# Fitting a minibinder to the UPF0102 protein A28LD_1870

A phenylalanine on one of the target's helices offers its broad, oily ring to an approaching binder. Leucines and isoleucines extend the hydrophobic surface, and nearby strands and loops add a mix of nonpolar and charged side chains. This site belongs to the UPF0102 protein A28LD_1870, from Idiomarinaceae.

The target's sequence: MSTREVGTSYELLAEQFLQDKGMLPLARNQRVHYAEIDLILKDCEYLVFVEVKYRRDQNFSQILEQLRISQLERIKHAAKVWMTTENIIEHQTSCRFDLVTITGEPFHIEWFKDAF

The starting design, a helical minibinder of 84 residues: SKEEFRQLQELAKKLLAAVDAYENGDYDEFYRLLEELVKDFTDFNPSMGDVVAEVKYGGYSIESQYSYLKLIYKLFDRYLERNA

Folding the sequences together gives this model.
């Protein structure tokens, strides 16, 4: 068995990390048009949309470069469409957008609450 | 390199200053610092400059510009702490 099987499941690592913080998982890898929402969870009354970023290296220019502002905007749009599909009324829902970064190995997980 | 690390520290200081300006309601100072940040990041590393330029020129509201600069600052701060 390859140890890489754990490394290719970084979205599951992020989900478990957030569950351990008390959040309730709702969905994973929701494709909406031309964007994918990595994780969707509940945190008290907040509906939380999470982007998960993984990288092997900790080179800072690559960390910032990976932060594609246009992607974050597309995730916000995708969240609105997803809520409509799920019959969730956006203006009556407290929404939050979080970022989880994973650098490994060994895996280091950082959580940026209300990041975008 | 040690010099690159020190340059990143200076960029992080200016990022924080911009975040603080917005939080204090000094929007003129916020925009002045955002303009300087685009130049400073581009001079340091053009690919990083492109990210900051997107914040300034991407057509976002000031609230969104603040949010993205704050995120960039948080990434810098955590990187610098980890690699200090």
């Amino acid at each position: 068995m390859s140890t890489r099987e754990v490394g290719t499941s970084y979205e599951l690592l992020a989900e478990q990390f957030l569950q351990d913080k008390g959040m309730l998982p709702l969905a994973r890898n929701q494709r909406v048009h031309y964007a994918e929402i990595d994780l969707i969870l509940k945190d008290c009354e907040y509906l939380v949309f999470v982007e998960v970023k993984y990288r092997r290296d900790q080179n800072f220019s690559q960390i910032l470069e990976q932060l594609r502002i246009s992607q974050l905007e597309r995730i916000k749009h995708a969240a609105k469409v997803w809520m409509t599909t799920e019959n969730i009324i956006e203006h009556q829902t407290s929404c939050r957008f979080d970022l989880v970064t994973i650098t490994g190995e060994p895996f280091h997980i950082e959580w940026f609450k209300d990041a975008f | 390199s040690k010099e690159e690390f020190r340059q990143l520290q200076e960029l992080a200081k200016k990022l924080l200053a911009a975040v603080d300006a917005y939080e204090n309601g000094d929007y003129d100072e916020f925009y002045r610092l955002l303009e300087e940040l685009v130049k400073d990041f581009t001079d340091f590393n053009p690919s990083m400059g492109d990210v900051v330029a997107e914040v300034k020129y991407g057509g976002y509201s000031i609230e969104s510009q603040y949010s993205y600069l704050k995120l960039i600052y948080k990434l810098f701060d955590r990187y610098l702490e980890r690699n200090a």

Every structure and every change in binding described here is computed, with nothing measured at the bench. Each candidate adds a mutation to the best design so far and is compared with it.

## The middle of the binder's fourth helix

What happens when L75Q puts a polar glutamine in place of a leucine? Computed binding stays about the same, and the mutation is not kept. The binder's Leu75 rests against the target's Phe112, whereas glutamine lies against the target's Ile63 and Leu67 and forms a hydrogen bond with its Arg55. That bond may offset the cost of bringing an amide into oily surroundings.

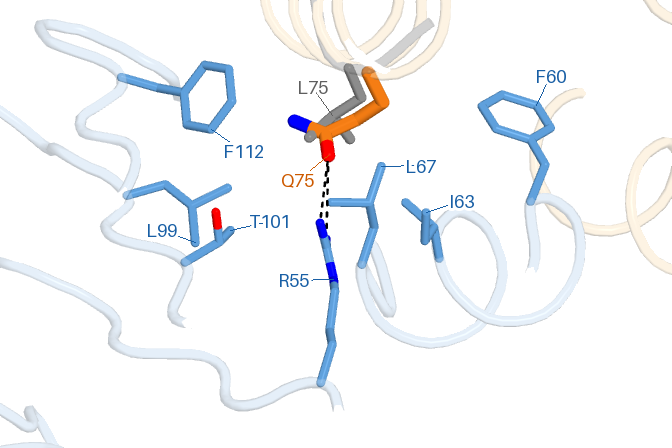
L75Q, with the old side chain in gray, the new one in orange, and target residues including Arg55, Ile63, Leu67 and Phe112 in blue. These views use one predicted model apiece and draw its polar contacts as dashes; only those that persist from model to model count as bonds in the text.

How does L71E fare, one helical turn away? It is a far poorer predicted binder. Leu71 nestles among the target's Leu67, Leu99 and Ala115, all nonpolar. The glutamate version cannot be placed reliably, so its contacts are unknown, but a likely problem is that a charge here would lose its surrounding water and get little in return.

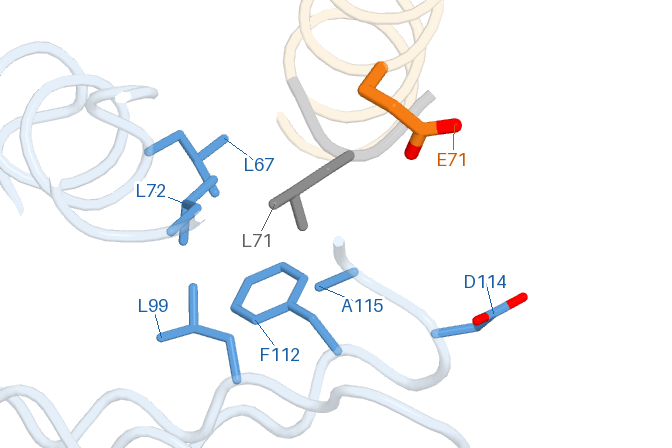
L71E among the target's Leu67, Leu72, Leu99 and Ala115.

Back at position 75, what does the large ring of L75W do? This candidate comes out behind in the prediction. Tryptophan keeps leucine's contact with the target's Phe112 and also reaches its Ile63, Leu67, Leu99 and Thr101. Touching more residues need not mean fitting better, and the ring may crowd a space that accommodates leucine or glutamine.

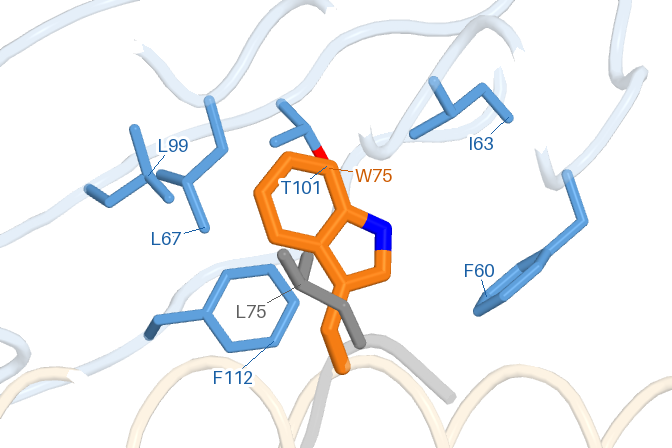
L75W beside the target's Ile63, Leu67, Leu99, Thr101 and Phe112.

And a short, acidic side chain there, with L75D? Computed binding goes down sharply. Aspartate gives up the target's Phe112, touches its Ile63 and forms a salt bridge with its Arg55, but also sits close to its negatively charged Glu110. Several other binder contacts shift too. Since neutral glutamine is tolerated here, the likely cost is a partly buried charge next to a like charge. Leu75 stays.

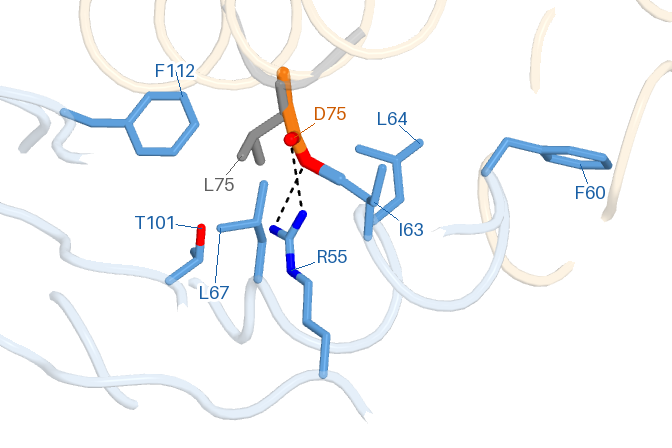
L75D with the target's Arg55, Ile63 and Phe112.

## Along the target's helices, from Phe60 to Glu73

Does an extra methyl group on the binder's third helix, from V51I, make a difference? The prediction hardly moves. Val51 touches the target's Leu64, and isoleucine holds that contact while extending to the neighboring Glu65. There seems to be room for it, though brushing a glutamate probably buries little additional oily surface.

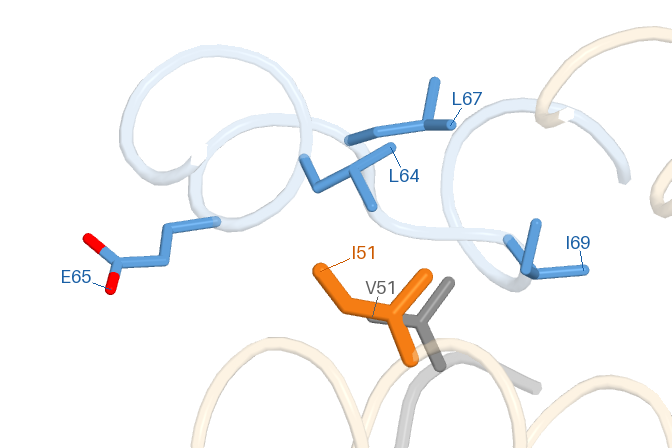
V51I near the target's Leu64, Glu65 and Leu67.

What comes of exchanging aromatic rings with Y79W? The two designs finish about level in the prediction. Like tyrosine, tryptophan leans on the target's Phe60, and it adds contact with Ile63 and a hydrogen bond to the backbone of Gln58. Elsewhere, the binder's Arg82 gains a salt bridge to the target's Glu110, while the binder's Leu8 leaves Phe60. The gains and losses may simply cancel.

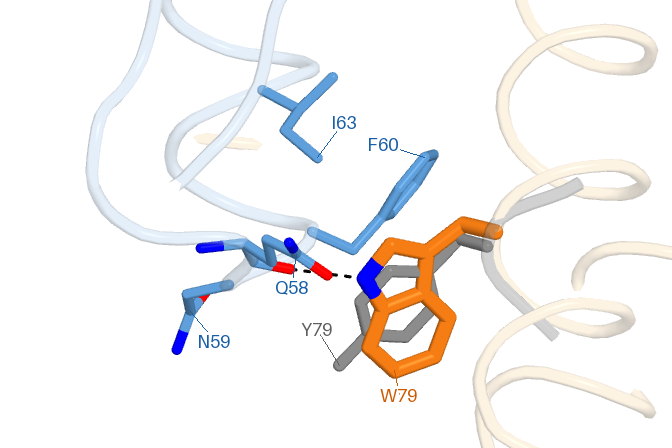
Y79W alongside the target's Gln58, Asn59, Phe60 and Ile63.

What if E54K reverses a charge on the third helix? Predicted binding is essentially unchanged. Glutamate and lysine both lie against the target's Ile69, presumably using the carbon stretch of the side chain, which would explain why the charge matters little. The binder's Tyr68 loses touch with the target's Phe116 at no evident cost.

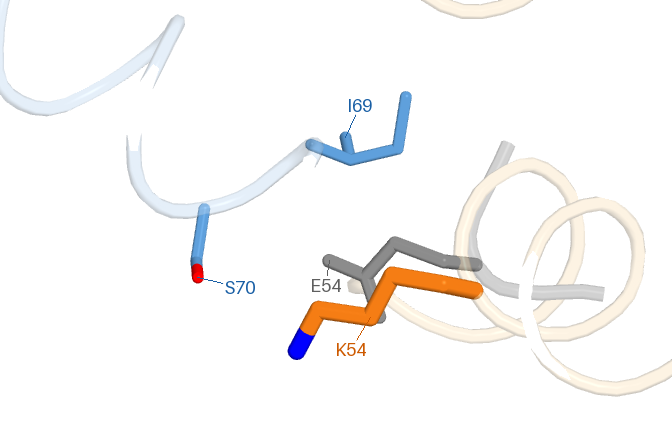
E54K next to the target's Ile69 and Ser70.

On the first helix, how does L8F compare with the best design so far? It is neither a better nor a poorer predicted binder. Phenylalanine meets the target's Phe60, as leucine does. The binder's Leu75 also reaches that ring, while its Leu71 parts from the target's Leu99. Pairing aromatic side chains brings no apparent advantage here.

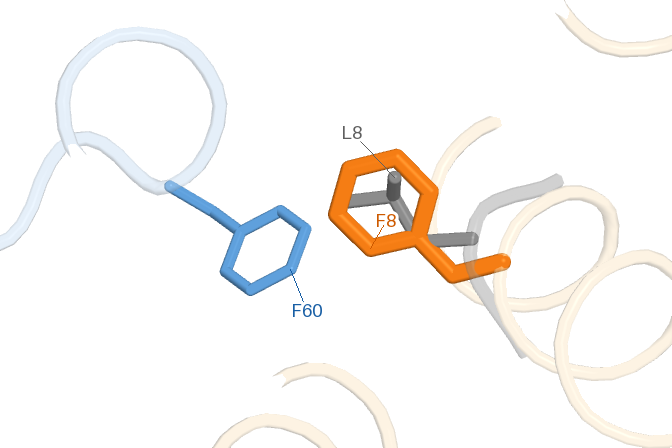
L8F and the target's Phe60.

What about making that position polar, with L8Q? Again, computed binding holds steady. Glutamine still touches the target's Phe60. The binder's Phe44 joins it there and its Tyr79 reaches the target's Ile63, while Leu71 again loses the target's Leu99. With leucine, phenylalanine and glutamine all performing alike, position 8 looks peripheral.

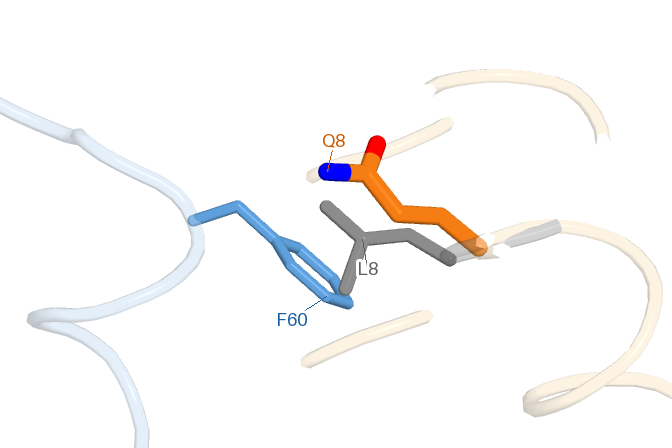
L8Q beside the target's Phe60.

How does the design respond when Y60N shrinks a tyrosine in one of its loops? The result is a near tie in the prediction. The binder's Tyr60 covers the target's Ile69 and Glu73, which asparagine only grazes. Meanwhile, the binder's Glu54 gains hydrogen bonds to the target backbone at Ile69 and Ser70, perhaps making up for the missing ring.

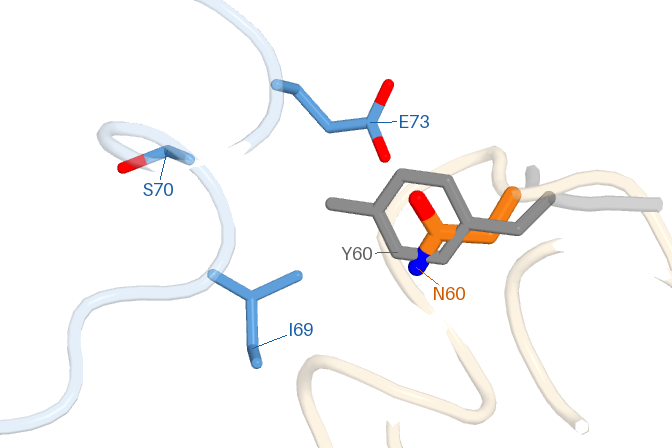
Y60N with the target's Ile69, Ser70 and Glu73.

## The binder's fourth and first helices

What is the effect of removing a positive charge with R78Q? Predicted binding is much as before, so the starting sequence remains the best design so far. Arg78 forms a hydrogen bond with the backbone of the target's Trp111 and lies against Phe112. Glutamine loses the bond, keeps Phe112 and touches the target's Glu110. The binder's Arg82 also drops its hydrogen bond to the target's Gln58 and approaches the like-charged Arg55. These polar links appear to be negotiable.

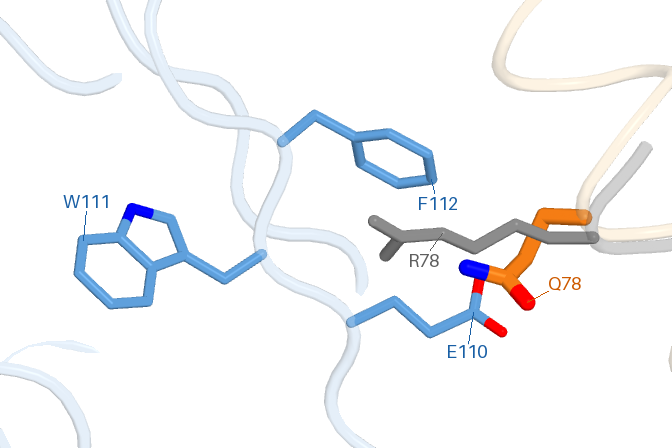
R78Q facing the target's Glu110, Trp111 and Phe112.

What happens when F76L trades a ring for a smaller, branched side chain? Computed binding goes up, and this candidate becomes the best design so far. Both residues contact the target's Phe60. With leucine in place, the binder's Leu75 reaches Phe60 too, and its Leu71 loses the target's Leu99. The same shifts accompany L8F without benefit, so the contacts alone do not explain the gain. Leucine may simply fit more comfortably against the target's ring.

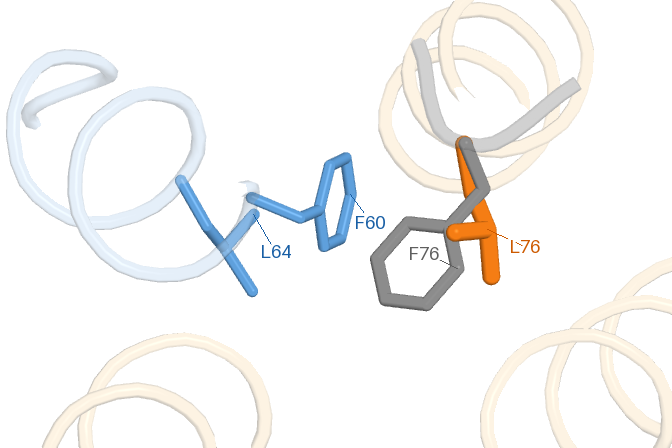
F76L near the target's Phe60 and Leu64.

With Leu76 carried forward, does the charge reversal E10K matter? It leaves the prediction about where it was. Neither glutamate nor lysine makes lasting contact with the target from this spot on the first helix, so there is no direct interaction to gain or lose. Glu10 stays.

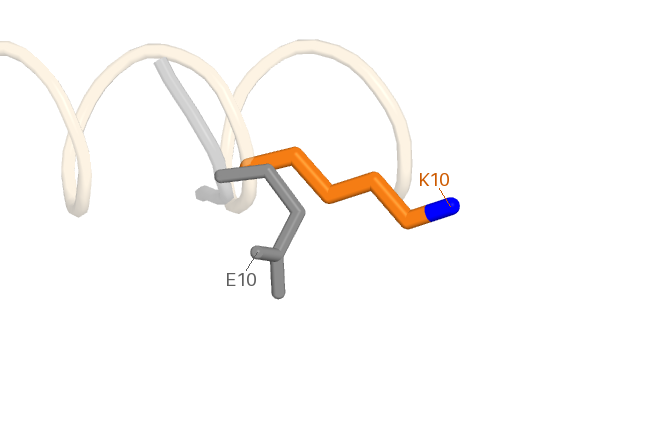
E10K on the binder, with no target residue near enough to be drawn.

What does cutting a tyrosine back to a methyl group, with Y68A, do? This candidate comes out ahead in the prediction, and the mutation is kept alongside F76L. Tyr68 touches the target's Ile69, Leu72, Glu73 and Phe116, with a hydrogen bond to Glu73. Alanine retains only Ile69.

Other binder residues make new contacts, however: Val51 with the target's Leu67, Ser64 with its Glu73, and Ser67 through a hydrogen bond to its Lys76. The binder's Leu8 lets go of Phe60 on the target. One plausible reading is that tyrosine props the surfaces apart, and alanine lets its neighbors settle closer.

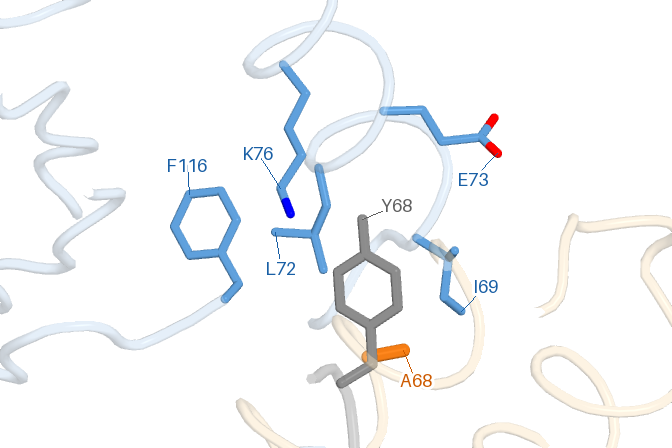
Y68A with the target's Ile69, Leu72, Glu73, Lys76 and Phe116.

Near the end of the fourth helix, how does R82E fare? Computed binding shows no real change, and arginine is retained. In the best design so far, Arg82 forms a salt bridge with the target's Glu110, and glutamate turns this into a meeting of like charges. The binder's Phe41 and Val51 also lose the target's Leu64 and Leu67, respectively. The contacts would suggest a penalty, but water may screen the charges at this end of the helix.

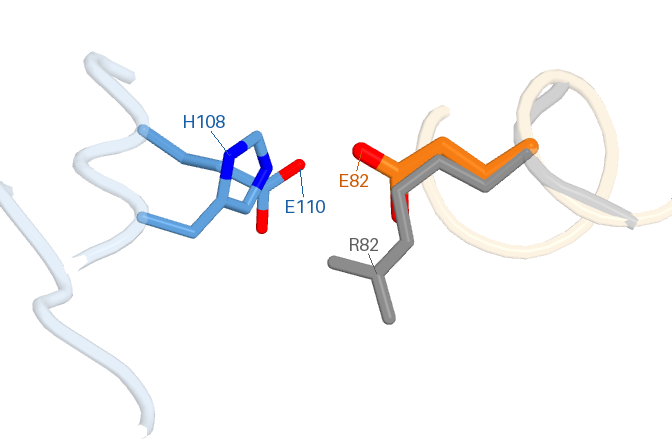
R82E near the target's His108 and Glu110.

## The binder's second and third helices

Does replacing a ring with an acid on the second helix, through Y27D, change anything? The candidate is a comparable predicted binder and is not adopted. Neither residue engages the target consistently. Some contacts elsewhere fade, including a hydrogen bond from the binder's Lys74 to the backbone of the target's Asp114, without a noticeable effect.

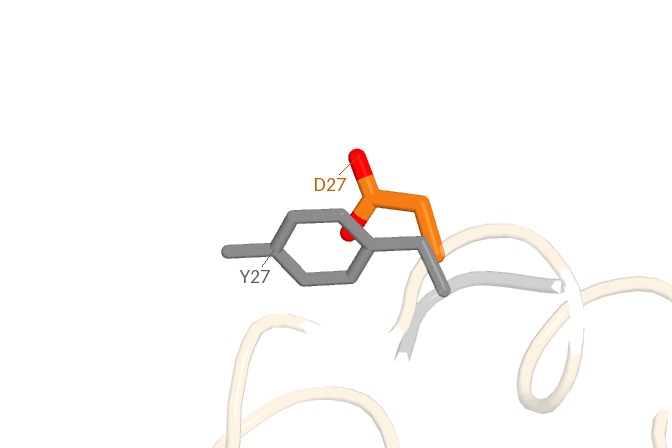
Y27D on the binder, where no target residue lies close enough to show.

How does V51I behave now that Leu76 and Ala68 are present? Once more it draws level in the prediction, and valine stays. Val51 now touches the target's Leu64 and Leu67, and isoleucine exchanges the latter for Glu65. The binder's Lys70 gains contact with the target's Asp114, while its Phe41 and Ser47 ease away from the target's Leu64 and Glu65. The added bulk seems only to redistribute contacts.

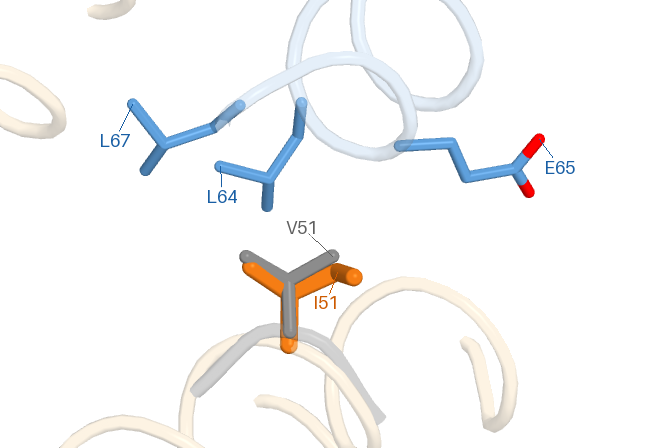
V51I beside the target's Leu64, Glu65 and Leu67.

What if E54L gives the target's Ile69 a fully hydrophobic neighbor? Predicted binding stays roughly flat, and the mutation is left out. Leucine rests on Ile69 as glutamate does. The binder's Lys70 again meets the target's Asp114, while its Phe41, Ser47 and Val51 lose some packing. Acidic, basic and oily side chains have each served at position 54, suggesting that it asks for little specific chemistry.

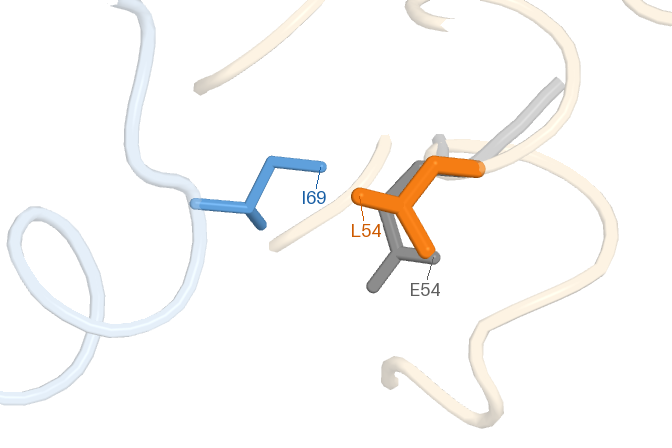
E54L next to the target's Ile69.

## The whole interface

The best design overall carries F76L/Y68A and is a far better predicted binder than the starting design.

Its sequence: SKEEFRQLQELAKKLLAAVDAYENGDYDEFYRLLEELVKDFTDFNPSMGDVVAEVKYGGYSIESQYSALKLIYKLLDRYLERNA

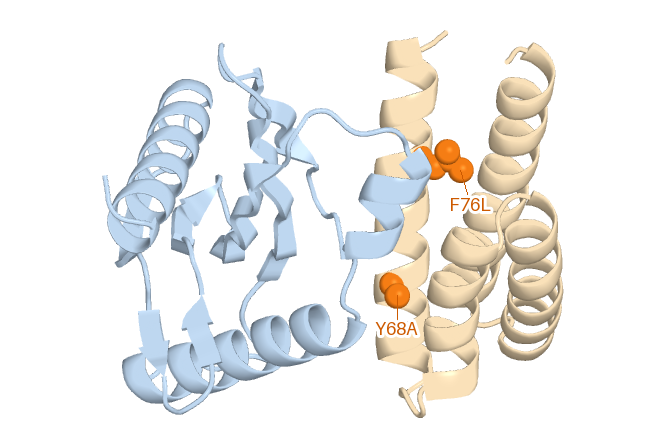
The final complex, with the target in pale blue, the binder in pale orange and the side chains changed by F76L/Y68A as orange spheres.

The predictions favor a hydrophobic center built from modestly sized side chains. The binder's Met48, Leu76 and Tyr79 meet the target's Phe60, while its Phe41, Met48, Val51 and Ile72 gather around the target's Leu64. The binder's Leu71 sits against the target's Leu67, Leu72 and Ala115, and shares a backbone hydrogen bond with that alanine.

Polar contacts border this center in the modelled complex. The binder's Ser47, Ser64 and Ser67 form hydrogen bonds with the target's Glu65, Glu73 and Lys76, respectively. Its Lys70 pairs with the target's Asp114, and its Arg78 and Arg82 with the target's Glu110, though replacing either arginine alone has little predicted effect. Binder positions 8, 51, 54, 60 and 79 also tolerate the alternatives tried.

The clearest preferences lie along the binder's fourth helix. The predictions favor alanine over tyrosine at 68, a nonpolar leucine at 71, an uncharged, medium-sized residue such as leucine or glutamine at 75, and leucine over phenylalanine at 76. They argue against bulky rings at 68, 75 and 76, even where a ring touches more of the target, and most strongly against a negative charge at 71 or 75.